Interviewer: The target is a DUF4097 family beta strand repeat-containing protein from Streptomyces: MAAETSSGAIDLTPAAAQSVRAKTSNGSITVTVPKAHYRVSAETSNGDKHLGVVQDPAGRYRLDLTTSKGDITAKTA

The starting nanobody, numbered sequentially, is: QVQLQESGGGLVQAGGSLRLSCAAAGRTSSILWQGWFRQAPGKEREFVGTMNMRSGSIYYADSVKGRFIISRDNAKNTVYLQMNSLKPEDTAVYYCAAELIDSLSDGPYDYWGQGTQVTVSS

In silico complex, binder last:
Amino acid sequence: MAAETSSGAIDLTPAAAQSVRAKTSNGSITVTVPKAHYRVSAETSNGDKHLGVVQDPAGRYRLDLTTSKGDITAKTA
Amino acid sequence: QVQLQESGGGLVQAGGSLRLSCAAAGRTSSILWQGWFRQAPGKEREFVGTMNMRSGSIYYADSVKGRFIISRDNAKNTVYLQMNSLKPEDTAVYYCAAELIDSLSDGPYDYWGQGTQVTVSS
Repeated sequence: MAAETSSGAIDLTPAAAQSVRAKTSNGSITVTVPKAHYRVSAETSNGDKHLGVVQDPAGRYRLDLTTSKGDITAKTA
Repeated sequence: QVQLQESGGGLVQAGGSLRLSCAAAGRTSSILWQGWFRQAPGKEREFVGTMNMRSGSIYYADSVKGRFIISRDNAKNTVYLQMNSLKPEDTAVYYCAAELIDSLSDGPYDYWGQGTQVTVSS
């Protein structure tokens, strides 16, 4: 699953565990994912990261979440 | 596409040290994760450690934490695995693996090297 905007928030709630890529420049990113092990790369220049998923660098699924201005939240459903 | 080449494997006595190198070529600026896995005969491939190439964060399997050190030389597009206090249980073929920033594939990393044998004698 992938979503990209230049501005505006991204809010994704995949129904099944899967890899997610979300990128914006001016907005927060929220992903709500099923419980699974995720390889998490989350980057923001001027925001906080709230990562409430099982982070596993050998995990089956990736979360690649990038913004410049805004918070990044990854949480389980 | 990325090509990975491991080097530095060999035979070493228990308690010794060895440094593996993984040189990357091709779309190296697009690599998000570059790390190490190993496979002993008759066993499943197991995670050893990896680096997030965007943030510089490094993660290790519990079995090697405190003994193995991952580092990089960006000018050479090379990631290293310094293996210290080696044990016979560390004997395996060691693979370098990489995942690109634009991958949407589930499962293991996208690109793999040929493997290098590490043998630790008791």

Designer: All structures and binding effects here are predicted by computation rather than measured.

Interviewer: Does Y59→M + I101→Y improve predicted recognition of the target?

Designer: The binder's Y59, in CDR2, rests against target P57, and I101, in CDR3, makes a backbone hydrogen bond with target R62. No, predicted recognition worsens. No reliable binding pose emerges, and either edit could be responsible.

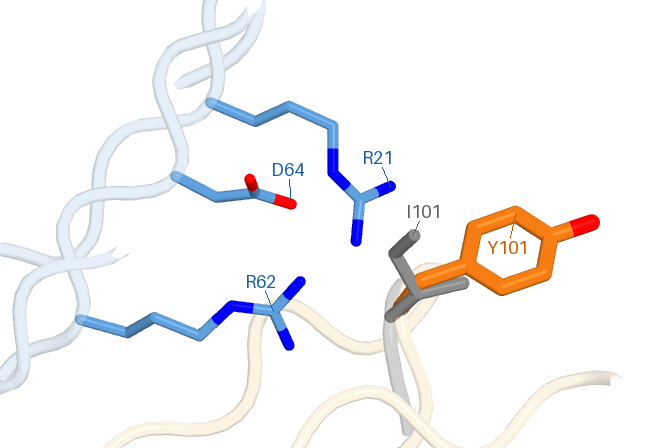
I101→Y near target R21, R62 and D64, with the old side chain gray, the new one orange and target residues blue. Only one of the repeated predictions is pictured each time, with dashes for its possible hydrogen bonds; the text goes by what most predictions agree on, which may be fewer bonds.

Interviewer: Claim: L100→F + G107→D is predicted to bind better than the working design. Agree or disagree?

Designer: Both sit in CDR3 and hydrogen-bond through the backbone, L100 to target R62 and G107 to target R39 and R60. Disagree; it is predicted to bind worse. Its placement is uncertain. Glycine may allow a close approach that aspartate obstructs, though the edits aren't separated.

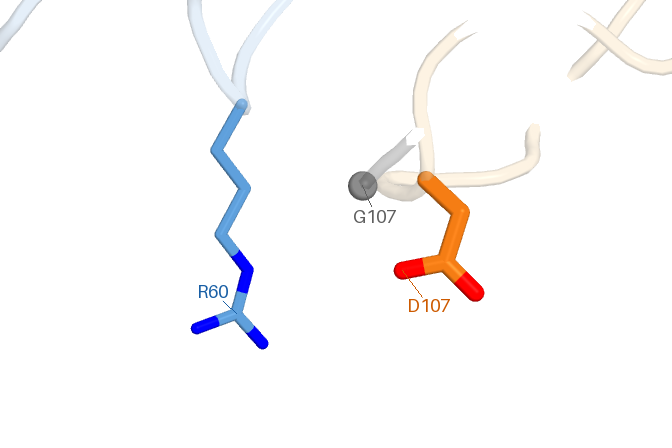
G107→D beside target R60.

Interviewer: Imagine G107→Y alone. How would modelled affinity compare?

Designer: This replaces the same glycine, whose backbone pairs with that of target R60. Predicted affinity is lower, with no dependable pose. There is probably little room for a ring where the two main chains meet.

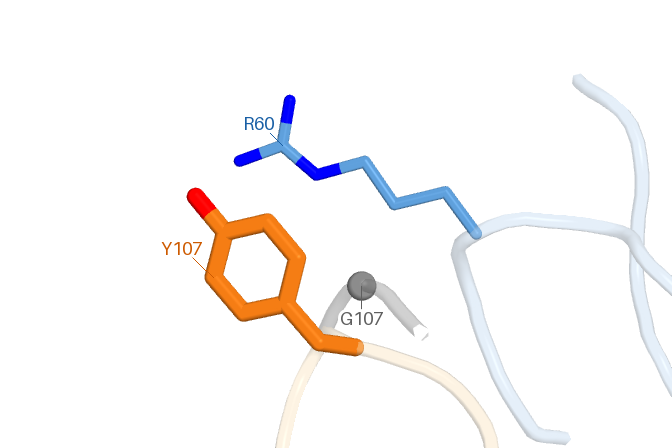
G107→Y beside target R60.

Interviewer: Is predicted binding tighter or looser after Y59→R + I101→V?

Designer: These again alter the ring on target P57 and the residue bonded to target R62. Looser, in the prediction, and the complex is poorly defined. Arginine may be a poor substitute for an aromatic face against proline, so I wouldn't blame valine on this evidence.

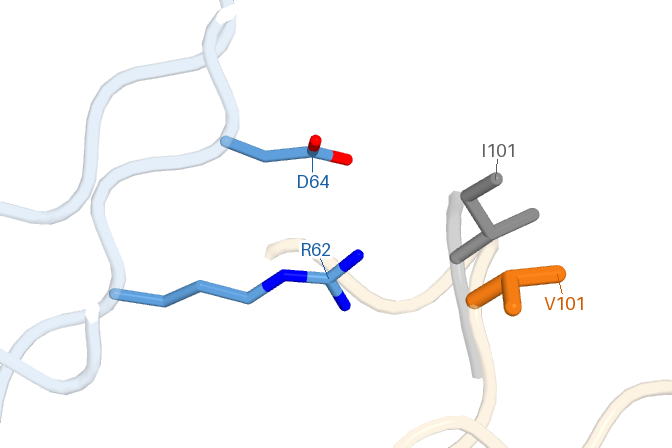
I101→V near target R62 and D64.

Interviewer: Is computed recognition improved by G107→L + Y109→R?

Designer: Besides the glycine, this changes CDR3's Y109, which lies against target R39 and hydrogen-bonds to the backbone of target P57. No, computed recognition declines, and no clear pose forms. Leucine may crowd the backbone pairing, while the new arginine could repel R39.

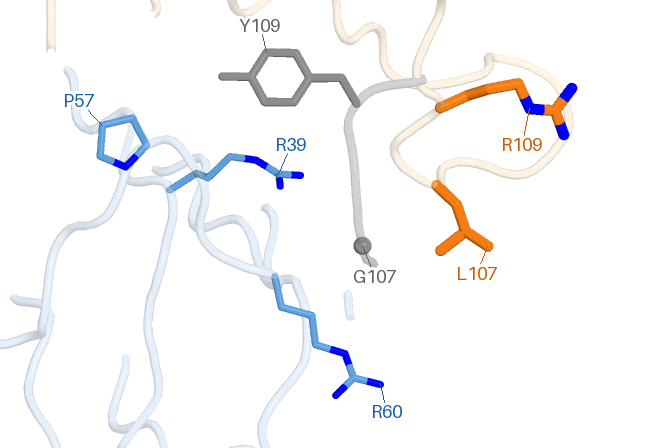
G107→L + Y109→R, laid onto the working design's pose, with target R39, P57 and R60.

Interviewer: Suppose I claim N52→H + Y109→R is predicted to be the better binder.

Designer: N52, in CDR2, hydrogen-bonds to target S41, and Y109 bridges target R39 and P57. I disagree; modelled binding is worse. The nanobody has no settled position. Charge repulsion is again plausible, but histidine might also miss the bond to S41.

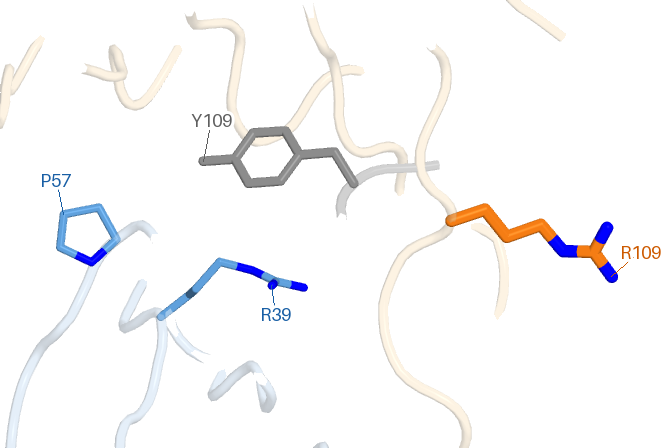
Y109→R, laid onto the working design's pose, with target R39 and P57.

Interviewer: Picture a mutant differing only by R54→N. How does its expected affinity compare?

Designer: R54 reaches from CDR2 to touch target E43, form a salt bridge with D64 and hydrogen-bond to T66. Expected affinity falls below the working design's. No trustworthy pose remains, likely because asparagine lacks the length and charge for that acidic patch.

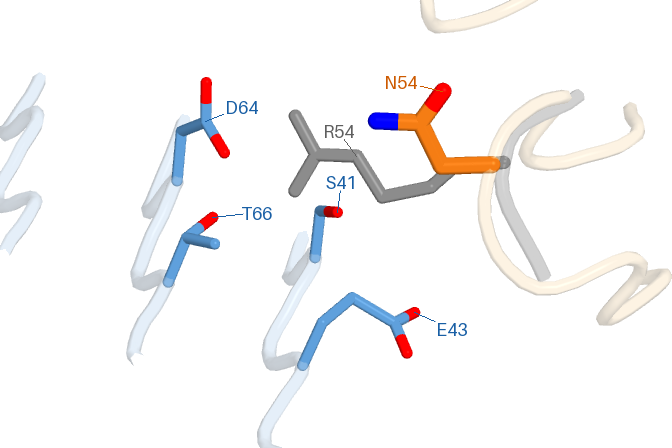
R54→N with target S41, E43, D64 and T66.

Interviewer: And R54→N + D106→G, tighter or looser in the prediction?

Designer: D106, in CDR3, hydrogen-bonds to both side chain and backbone of target S19 and leans on target Y61. Predicted binding is looser, again without a firm pose. Since R54→N is harmful alone, this says little about D106.

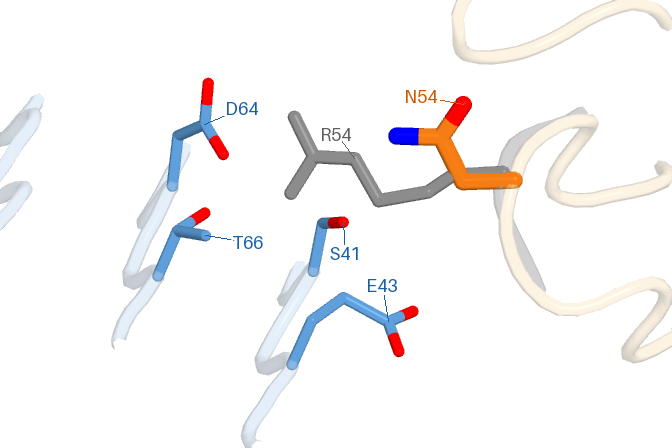
R54→N with target S41, E43, D64 and T66.

Interviewer: Does Y59→F confer better modelled recognition?

Designer: It removes just the hydroxyl from the ring on target P57. No; predicted recognition is essentially unaffected, so the working design stays. Phenylalanine still rests on P57, although binder L32 loses its contact with target S41. The ring seems to matter more than the hydroxyl.

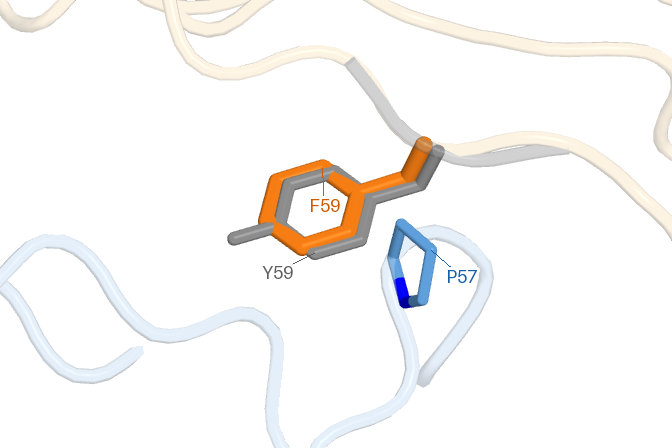
Y59→F against target P57.

Interviewer: Next claim: I101→L is predicted to bind better. Do you agree?

Designer: Isoleucine's bond to target R62 is a backbone one. I disagree; the prediction is about equal, and we keep isoleucine. Leucine retains that bond and adds another to target R21. Why the addition brings no gain is unclear.

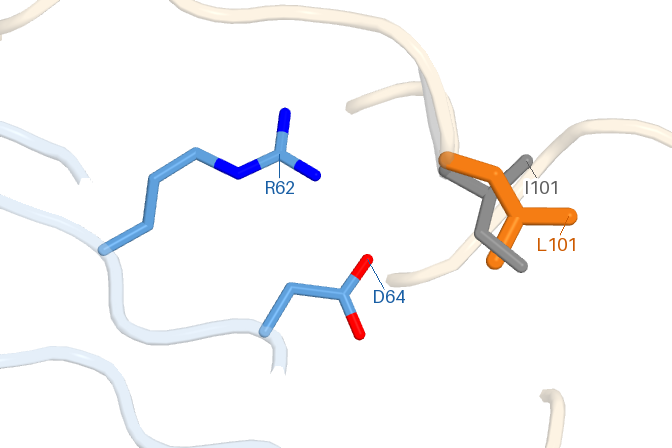
I101→L near target R62 and D64.

Interviewer: How would computed affinity compare with I101→K + D106→G?

Designer: The original residues engage target R62, S19 and Y61. Modelled affinity is lower, and the pose is unresolved. Lysine brings positive charge near target arginines, and glycine removes the side chain serving S19. Either could hurt.

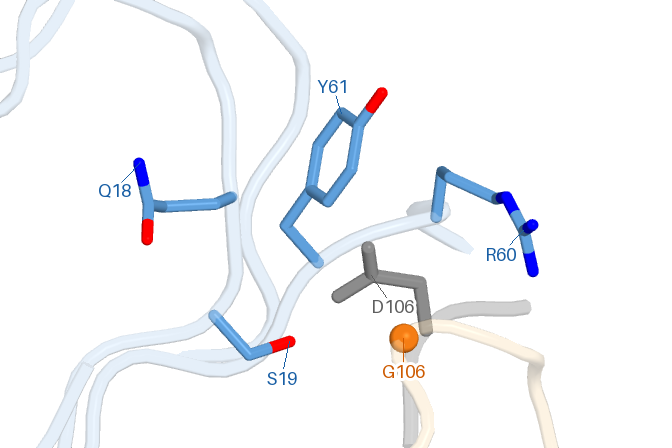
D106→G with target Q18, S19, R60 and Y61.

Interviewer: Is modelled binding tighter or looser with S103→N?

Designer: S103, in CDR3, has a backbone hydrogen bond with target R62. Tighter, by prediction, and this becomes the working design. Asparagine keeps the bond and also packs against R62, so its larger side chain probably supplies useful contact.

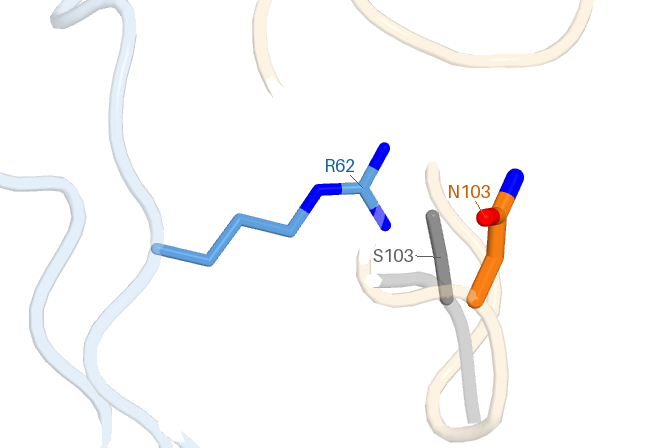
S103→N beside target R62.

Interviewer: On that design, does L100→E + I101→V improve predicted recognition?

Designer: L100 now only grazes target R62, and I101 only brushes target R21 and D64. Yes, predicted recognition improves, and both edits carry forward. E100 still hardly meets R62, but V101 makes a backbone hydrogen bond with R21, and binder D102 gains a salt bridge to R21. The loop may sit better, or added negative charge may suit these arginines. Neither edit can take sole credit.

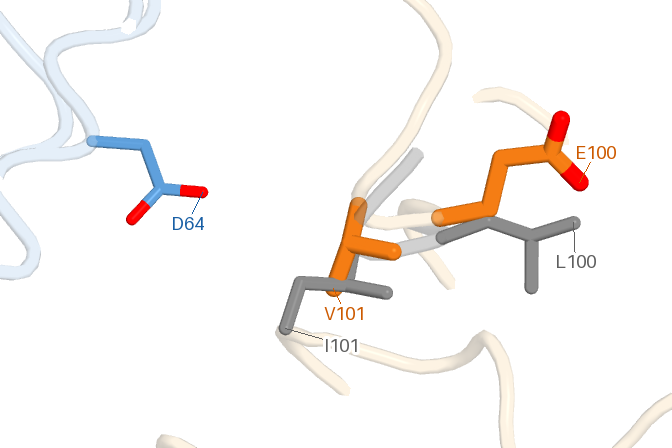
L100→E + I101→V near target D64.

Interviewer: Agree or disagree: S55→K + D102→E is predicted to be a better binder?

Designer: S55, in CDR2, lightly touches target E43, while D102 holds the salt bridge to target R21. Disagree; it is predicted to bind far worse, with no credible pose. Lysine near E43 sounds favorable and glutamate keeps the charge, so perhaps their greater length fits badly. The contacts don't settle it.

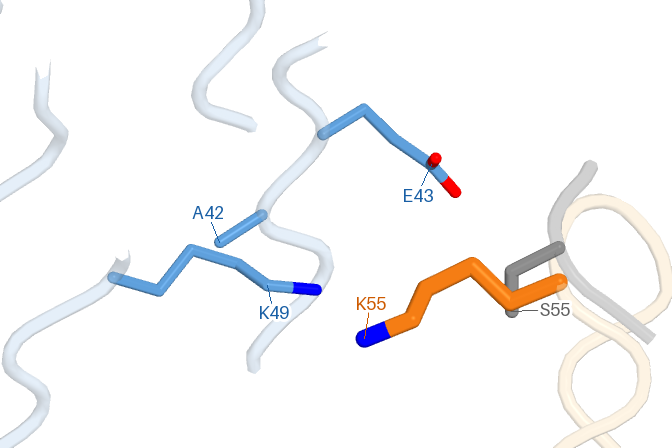
S55→K near target A42, E43 and K49.

Interviewer: Imagine changing only R54→G. What happens to predicted affinity?

Designer: R54 still binds target D64 and T66. Computed affinity is far lower. Glycine makes no lasting target contact, and binder N103 also stops packing against target R62. Together with R54→N, that suggests this arginine anchors the wider interface.

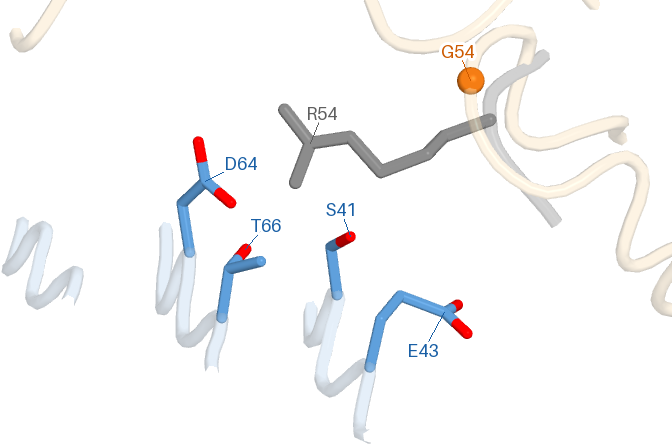
R54→G with target S41, E43, D64 and T66.

Interviewer: Is computed binding tighter or looser after E99→D + S105→D?

Designer: Both are in CDR3. E99 forms salt bridges with target R39 and R62 and packs against R62, while S105 has a backbone hydrogen bond with R62. Predicted binding is tighter, and both edits stay. D99 keeps the salt bridges without the packing, D105 keeps the backbone bond, and binder L104 now meets target V20. Extra negative charge or a reseated loop may explain the gain, which belongs to the pair.

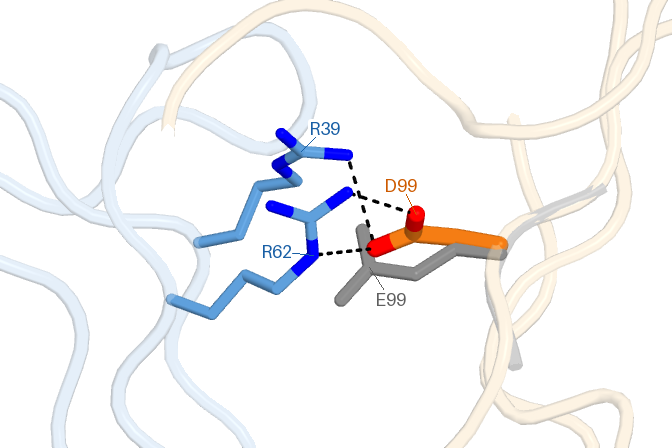
E99→D with target R39 and R62.

Interviewer: Which design is best overall?

Designer: That last mutant, carrying E99→D + L100→E + I101→V + S103→N + S105→D, is predicted to bind far better than the start: QVQLQESGGGLVQAGGSLRLSCAAAGRTSSILWQGWFRQAPGKEREFVGTMNMRSGSIYYADSVKGRFIISRDNAKNTVYLQMNSLKPEDTAVYYCAADEVDNLDDGPYDYWGQGTQVTVSS

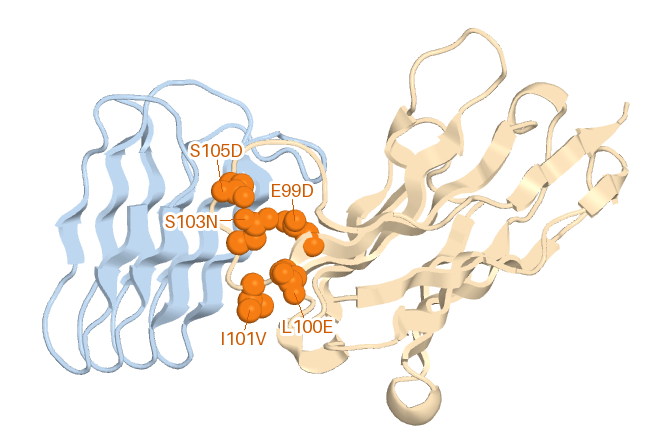
The final complex, with target pale blue, binder pale orange and side chains that differ from the start as orange spheres.

Interviewer: So what does this target want from a binder?

Designer: The predictions favor an acidic CDR3 facing the target's strand arginines. Binder D99 pairs with R39 and R62, D102 with R21, and D110 with R62, while N103 packs against R62. Binder L104 covers target S19, V20 and R21, and D106 hydrogen-bonds to S19.

They also favor the long, positive R54 for target D64 and T66, glycine at binder 107 for backbone pairing, and an aromatic ring at binder 59 against target P57. Binder W33, F47, N52 and Y109 add support, though none is tested alone.

Avoid shortening R54 or adding bulk at G107. On weaker evidence, from paired edits, be wary of positive charge near the target's arginines, and of lengthening binder residues 55 and 102 even when the charges look suitable.